The target is a toxin from Sphingomonadales.

Target sequence: MRDIRLTRAAERDIGDIERFSAAEFGSAATFEYLTGLHEAMAHLRNFPGLGVPRDDLKPDVRSLRYASHRIYYRPMPRGILIQRILHYARQVRREMLDDR

Starting nanobody, numbered sequentially along the chain: QVQLQESGGGLVQAGGSLRLSCAASGHTTSSFITGWFRQAPGKEREFVGAISSRGGSTSYADSVKDRFTISRDNAKNTVYLEMNNLKPEDTAVYYCAAWDLLDADGDEVILSYYWGQGTQVTVSS

The predicted pose of the binder on its target:
Amino acid sequence: MRDIRLTRAAERDIGDIERFSAAEFGSAATFEYLTGLHEAMAHLRNFPGLGVPRDDLKPDVRSLRYASHRIYYRPMPRGILIQRILHYARQVRREMLDDR
Amino acid sequence: QVQLQESGGGLVQAGGSLRLSCAASGHTTSSFITGWFRQAPGKEREFVGAISSRGGSTSYADSVKDRFTISRDNAKNTVYLEMNNLKPEDTAVYYCAAWDLLDADGDEVILSYYWGQGTQVTVSS
């Protein structure tokens, strides 16, 4: 019904996760991880308030942890925009959260 | 909108080979990651293997490792499952499923997930 939209940066983040996970854990574990990641993003699409507000970074940005990563996103009238999907230990700056 | 269609199934003797195709039609030219699954009568659907569109990596369930090979032809937007040394235990309906990234307005993409309708593979002894 509503879209899960990603920035180009988030698209690249997913690709990086796939490559790393396939190399370290194999494709079965990777497919499962990506499926769970998508389910988490679908929950955010349905309930955009599930994530924690990140006003420290940008207005309207929220984050939700999924396993080893955090999903940074912004609610949109027609769904959500996934801005980045970064390892939970990574230091995040506002410049990393562009809508591109 | 993307649609997936499997083809290449059929009846084959044990020890034989088949190549299944998963062709994506519609909007986009490439899937993000494509997986193959199978479901035998009376059993749950199980993972067979997967290939990434950009990473070039493949991985397989232990039960088919070294017998099955997944490859991708990006120009045809098609993923293949080469099945060699087939056994009666490989008899199942084979499905492909794909995560796809569709270009949208501006610098955005839409993440979509699709299943095919399945193709029957029957391996006789």

All structures and binding outcomes described here were computed, and none was measured.

The first step was L101D in the binder's CDR3, where the leucine had packed against target E11. Predicted affinity decreased sharply, and the starting design remained the current lead. The variant could not be placed on the target with confidence. A likely cause was that aspartate removed a nonpolar surface and put a negative charge beside a glutamate.

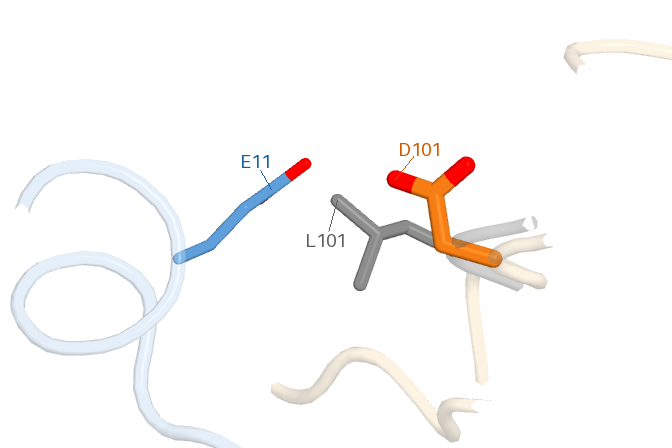
L101D near target E11, with the old side chain gray, the new one orange and target residues blue. The close-ups each come from a single predicted structure, whose polar contacts are dashed; the text follows the consensus of the predictions, so the two can differ.

Step 2 combined F32L/S52R/Y113F. In the binder, F32 of CDR1 had rested on target I14, S52 of CDR2 had hydrogen-bonded to target E18, and Y113 of CDR3 had touched target F31. Predicted affinity increased, and all three mutations were carried forward. R52 lay along E18 and formed a salt bridge with it, F113 packed on target H38, and L32 had no consistent partner. The new charge pair was a plausible source of the gain, although the three mutations were not separated.

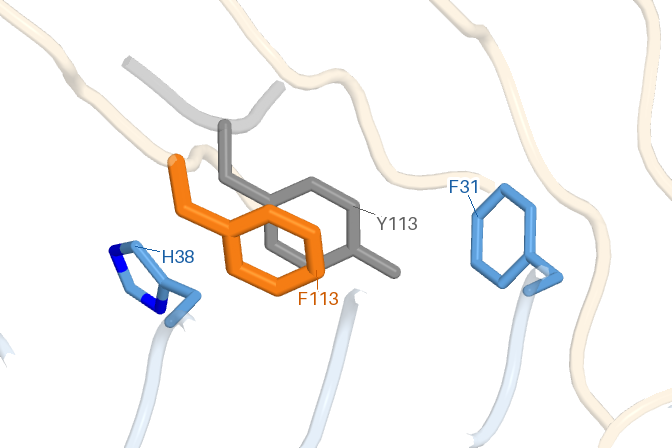
Y113F with target F31 and H38.

Step 3 made two CDR3 mutations, W99Y/I110E. In the current lead, W99 had packed on target L34 and H38, and I110 on target R5. The pair was predicted to be very harmful and was dropped. With no reliable pose for the variant, contacts could not show which mutation mattered more.

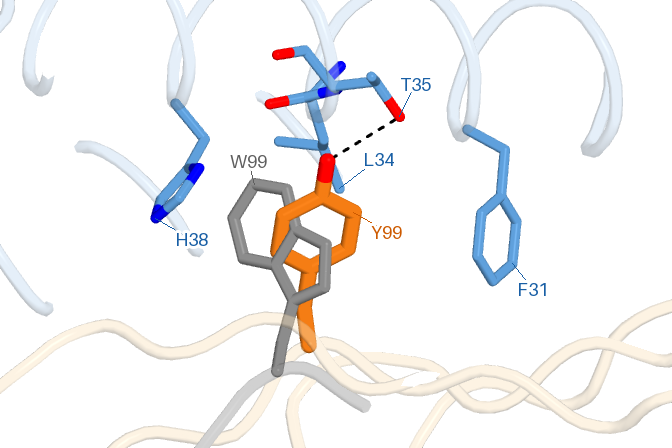
W99Y with target F31, L34, T35 and H38.

Next came L101F/G106E, also in CDR3. L101 still lay against target E11, while G106 had no regular contact. Predicted affinity rose substantially, making this the current lead. F101 reached target I14 as well as E11, and E106 made a backbone hydrogen bond to target R8. Nearby, binder D105 gained a similar bond to R8, and binder D107 met target R100. The larger ring may have covered more nonpolar surface, or replacing the flexible glycine may have steadied the loop.

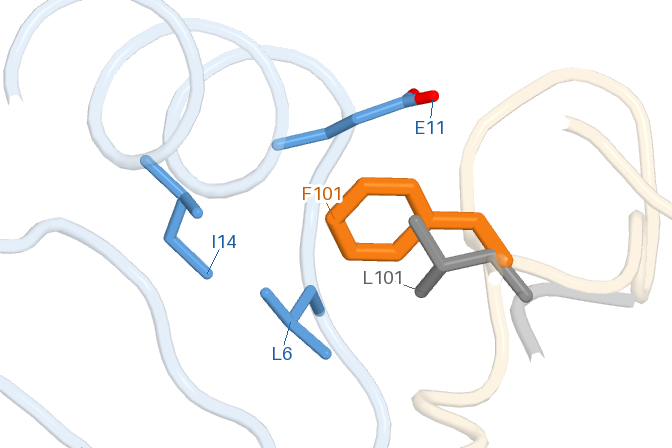
L101F with target L6, E11 and I14.

Step 5 tested W99Y alone. The tryptophan now touched target I14, L34, H38 and M41. The mutation was predicted to be harmful and was not kept. Tyrosine retained L34 and H38 and added hydrogen bonds to the backbone of target L34 and T35, but it no longer reached I14 or M41. Binder I110, L111 and F113 each lost a packing contact too. In this background, the added hydrogen bonds apparently did not make up for the smaller ring.

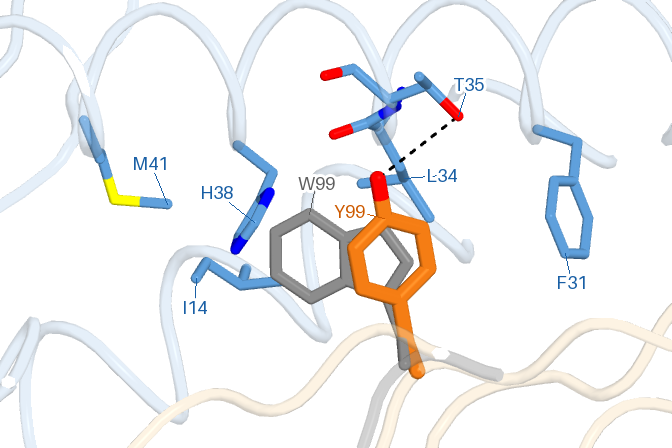
W99Y with target I14, F31, L34, T35, H38 and M41.

In step 6, R52K/W99Y changed the same tryptophan together with the CDR2 arginine, which had packed on target E18 and A22 and formed a salt bridge with E18. A large decrease in predicted affinity followed, and the current lead stood. Y99 sat much as in step 5, while K52 only grazed E18 and A22. Since the loss exceeded that of W99Y alone, lysine probably added to it. Positive charge alone seemed insufficient here, perhaps because arginine's longer reach and broad guanidinium group engaged the glutamate better.

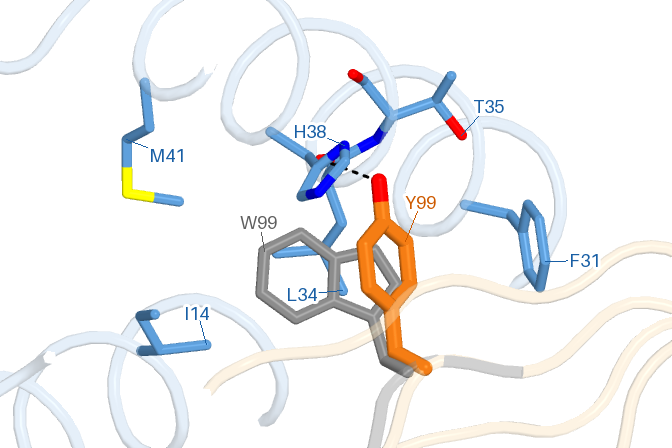
W99Y with target I14, F31, L34, T35, H38 and M41.

Step 7 was the single CDR1 mutation G35M, at a glycine that had made only marginal contact with target F31. It was predicted to be very helpful and joined the current lead. M35 packed on F31, and the neighboring framework contacts shifted. Binder F47 gained contact with F31, binder F37 moved from F31 to target T35, and binder R45 formed a salt bridge with target E39. Binder L32 and R52 lost packing on E18. The flexible, nonpolar methionine probably filled space that glycine had left empty beside the target's aromatic ring.

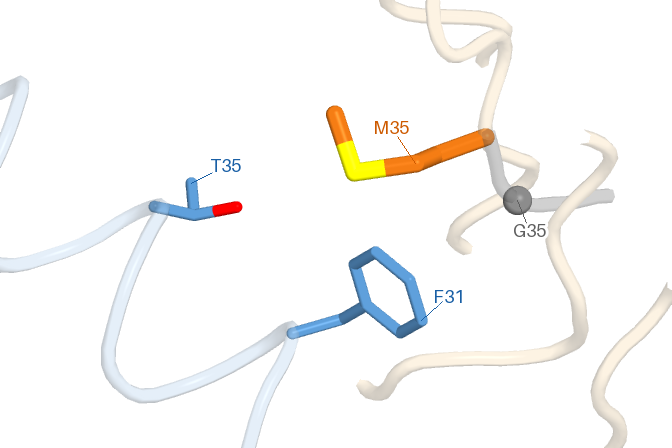
G35M with target F31 and T35.

Step 8 introduced D105N in CDR3, where the aspartate had made a backbone hydrogen bond to target R8. The mutation was predicted to be harmless but offered no gain, so D105 stayed. Asparagine made the same bond, suggesting that this contact did not depend on the side chain's charge.

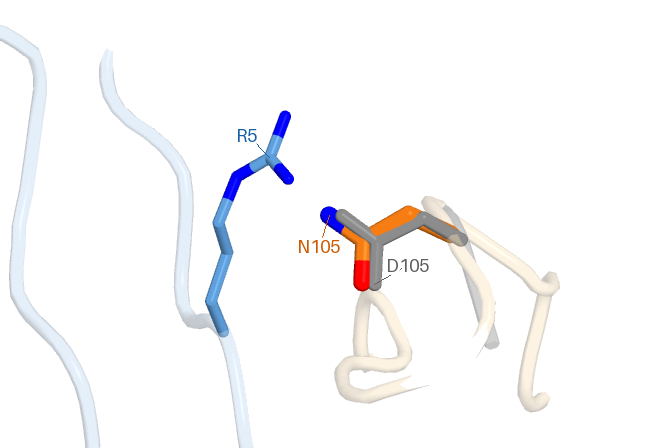
D105N with target R5.

Step 9 applied W99Y/I110E to the current lead, in which W99 touched target I14, L34 and H38, and I110 lay on target R5. Predicted affinity fell steeply, and neither mutation was retained. Y99 lost I14, while E110 sat close to target D3 and formed no salt bridge with R5. The contacts of binder F37 with T35 and binder R45 with E39 also disappeared. A glutamate might seem a natural partner for R5, but repulsion from D3 and the loss of isoleucine's packing probably counted for more.

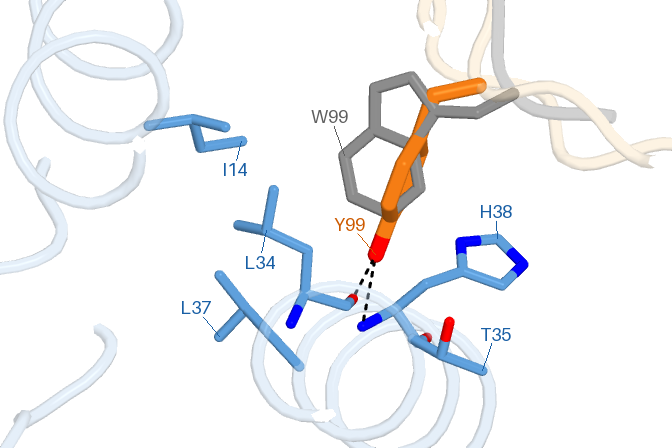
W99Y with target I14, L34, T35, L37 and H38.

Step 10 paired R54S/W99Y. R54, in CDR2, had no persistent target contact, and W99 had the same partners as before. The combination was predicted to be harmful and was set aside. S54 also found no partner, while Y99 kept L34 and H38, hydrogen-bonded to the L34 backbone and lost I14. Reduced packing at position 99 was the visible explanation, although an indirect effect of R54S could not be excluded.

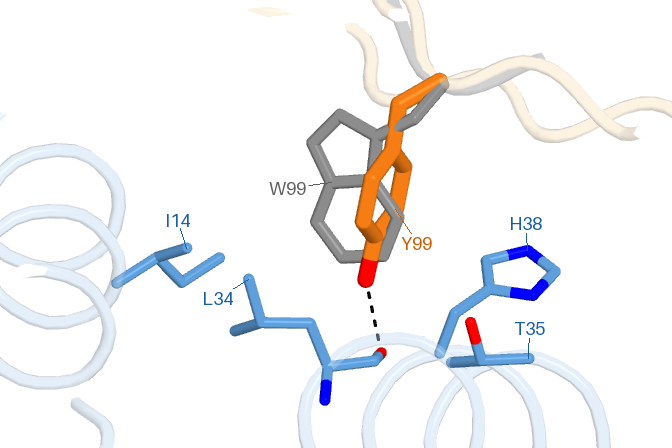
W99Y with target I14, L34, T35 and H38.

W99Y/D105N followed in step 11, replacing the tryptophan on target I14, L34 and H38 and the aspartate bonded to target R8. Predicted affinity was essentially unchanged, and the current lead was kept. N105 preserved the backbone bond, while Y99 packed only on H38. The contacts did not explain why this loss of packing was tolerated. The cost of tyrosine appeared to depend on the rest of the design.

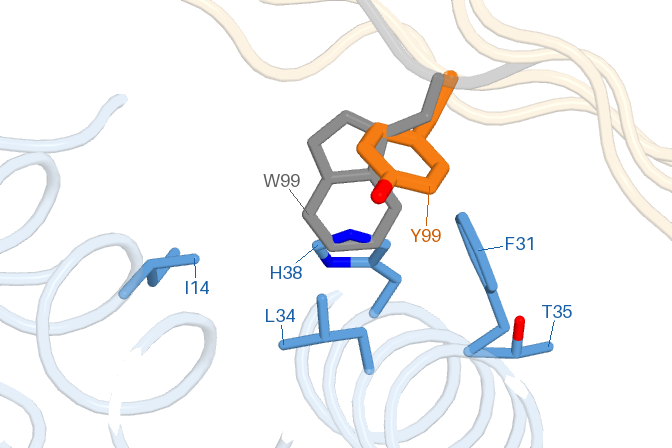
W99Y with target I14, F31, L34, T35 and H38.

Step 12 was I33G/L111Y. I33, in CDR1, had packed on target F31. L111, in CDR3, had paired its backbone with target I4 and set its side chain among target I4, L6, H38 and M41. Together the mutations were predicted to be strongly harmful, and both were discarded. Y111 kept all of leucine's contacts and added a hydrogen bond to H38, but G33 lost F31, and binder W99 lost H38. Glycine may have left a gap beside F31, or the bulkier tyrosine may have displaced W99.

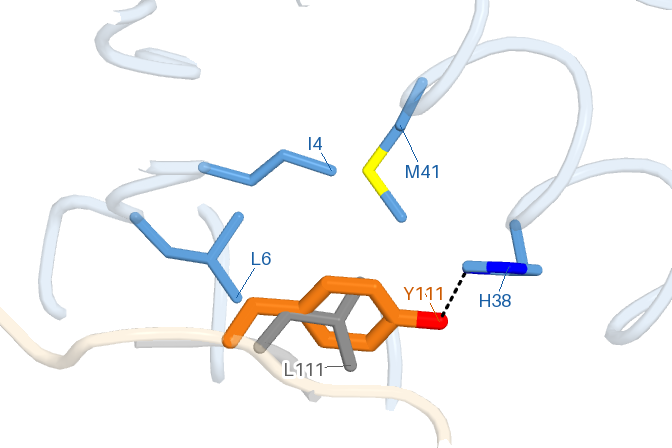
L111Y with target I4, L6, H38 and M41.

Step 13 combined I33V/W99Y, changing the isoleucine on target F31 and the tryptophan on target I14, L34 and H38. Predicted affinity increased, and both mutations entered the current lead. V33 still packed on F31, and Y99 touched only H38. Binder S59 gained contact with F31, binder F113 reached target E39, and framework W115 hydrogen-bonded to E39. Meanwhile, binder F101 lost E11 and L111 lost L6. Two smaller side chains may have let the binder settle differently against the helix running from F31 to E39. I33V was never tested alone, so the gain belonged to the pair.

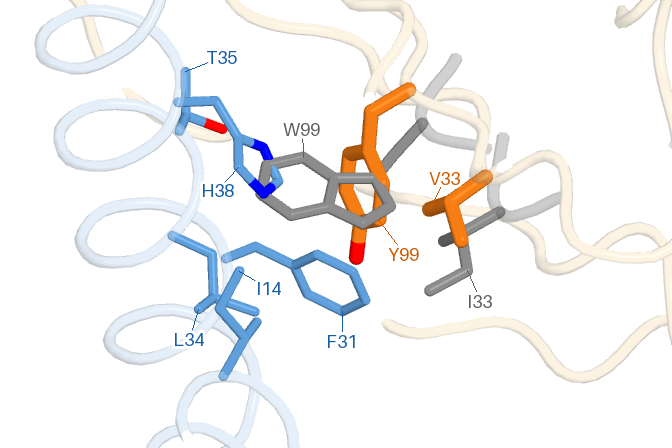
W99Y and I33V with target I14, F31, L34, T35 and H38.

Step 14 tried D103H/F113N in CDR3. D103 had formed a salt bridge with target R8, and F113 had packed on target T35, H38 and E39. This pair was predicted to be harmful and was not adopted. H103 hydrogen-bonded to R8 and E11, while N113 merely brushed target I4 and H38. Binder D105 and D107 lost their backbone bonds to R8, and binder E108 lost target L81. Either the missing charge pair or the missing aromatic surface could have accounted for the decrease.

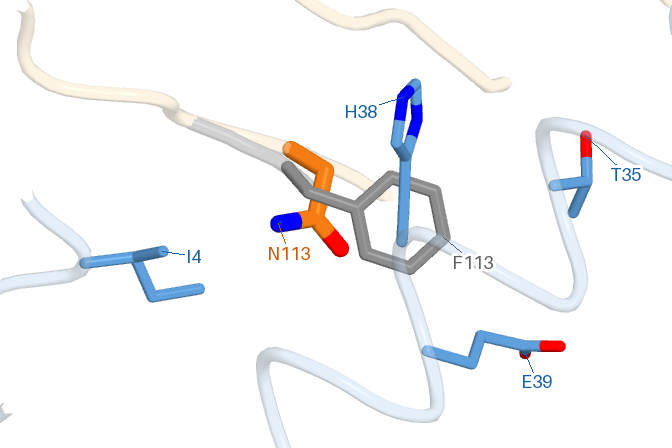
F113N with target I4, T35, H38 and E39.

In step 15, F101L restored the original leucine in place of a ring that packed on target I14. The reversion was predicted to be harmless, with no advantage, and F101 was kept. L101 made only faint contact with target L6 and E11, and binder V33 lost its packing on F31. The ring was therefore dispensable in this background, which hinted that G106E had contributed to the gain in step 4.

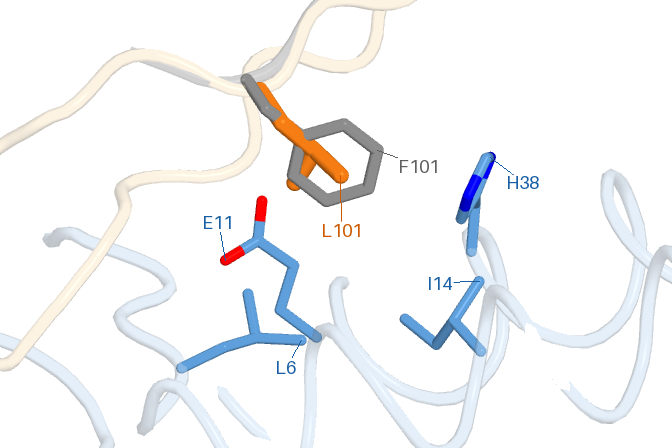
F101L with target L6, E11, I14 and H38.

Step 16 changed adjacent CDR3 residues with I110E/L111E. I110 had rested on target R5, while L111 had paired its backbone with target I4 and packed on I4, H38 and M41. Predicted affinity decreased greatly, leaving the current lead in place. No trustworthy pose emerged. E111 would probably have buried a charge in a largely nonpolar pocket, and E110 risked the repulsion from target D3 suggested by step 9.

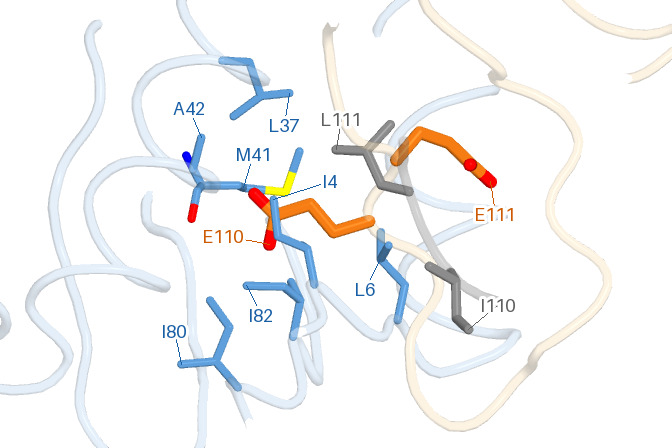
I110E/L111E laid onto the earlier design's pose, with target I4, L6, L37, M41, A42, I80 and I82.

Step 17 was R52Q/F113L, replacing the arginine paired with target E18 and the ring lying on target T35, H38 and E39. The mutations were predicted to be highly harmful and were dropped. Q52 hydrogen-bonded to E18 and touched F31, but could not form a salt bridge. L113 kept only H38, and binder W115 lost T35 and E39. Weakening two separate parts of the interface probably explained the size of the loss.

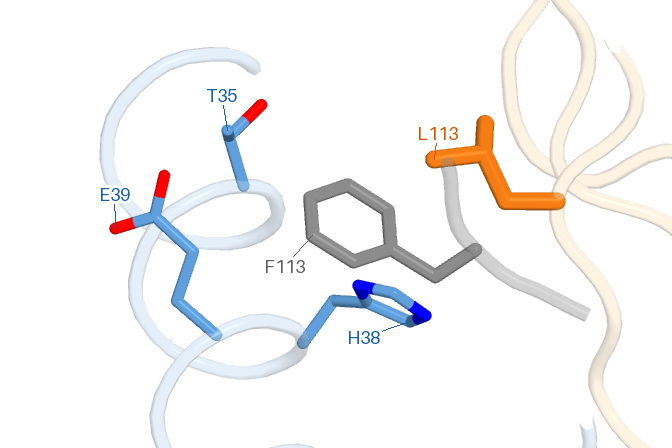
F113L with target T35, H38 and E39.

The best design overall came from step 13 and carried F32L/I33V/G35M/S52R/W99Y/L101F/G106E/Y113F. Its interface was modelled with confidence, and its predicted affinity was far above that of the starting nanobody.

Final sequence: QVQLQESGGGLVQAGGSLRLSCAASGHTTSSLVTMWFRQAPGKEREFVGAIRSRGGSTSYADSVKDRFTISRDNAKNTVYLEMNNLKPEDTAVYYCAAYDFLDADEDEVILSFYWGQGTQVTVSS

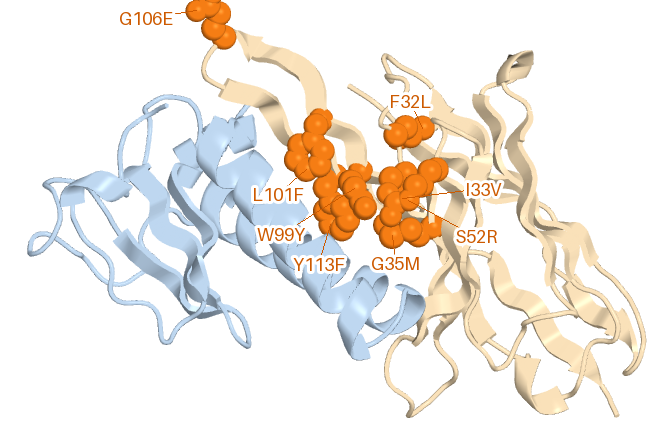
The final complex, with the target pale blue, the binder pale orange and side chains that differ from the start shown as orange spheres.

The predictions favored close nonpolar packing around target F31, supplied by binder V33, M35, F47 and A50. Methionine at position 35 was the clearest single improvement. Farther along that target helix, T35, H38 and E39 were covered by binder F37, Y99, F113 and W115, with R45 pairing with E39. Position 99 accepted tryptophan or tyrosine depending on its surroundings, and tyrosine was part of a gain only alongside V33.

The models also favored CDR3 lying along the target's strand, with binder V109 and L111 making backbone bonds to target L6 and I4, and nonpolar side chains from 109 to 111. Position 101 accepted leucine or phenylalanine. Around this packing, the favored design paired binder R52 with target E18, D103 with R8, E108 with R5 and D107 with R100.

The clearest thing to avoid was aspartate at binder position 101, beside target E11. Glutamate at 110 or 111, glycine at 33, tyrosine at 111, histidine at 103, lysine or glutamine at 52, and asparagine or leucine at 113 also appeared only in designs with lower predicted affinity, although each was tested together with another mutation.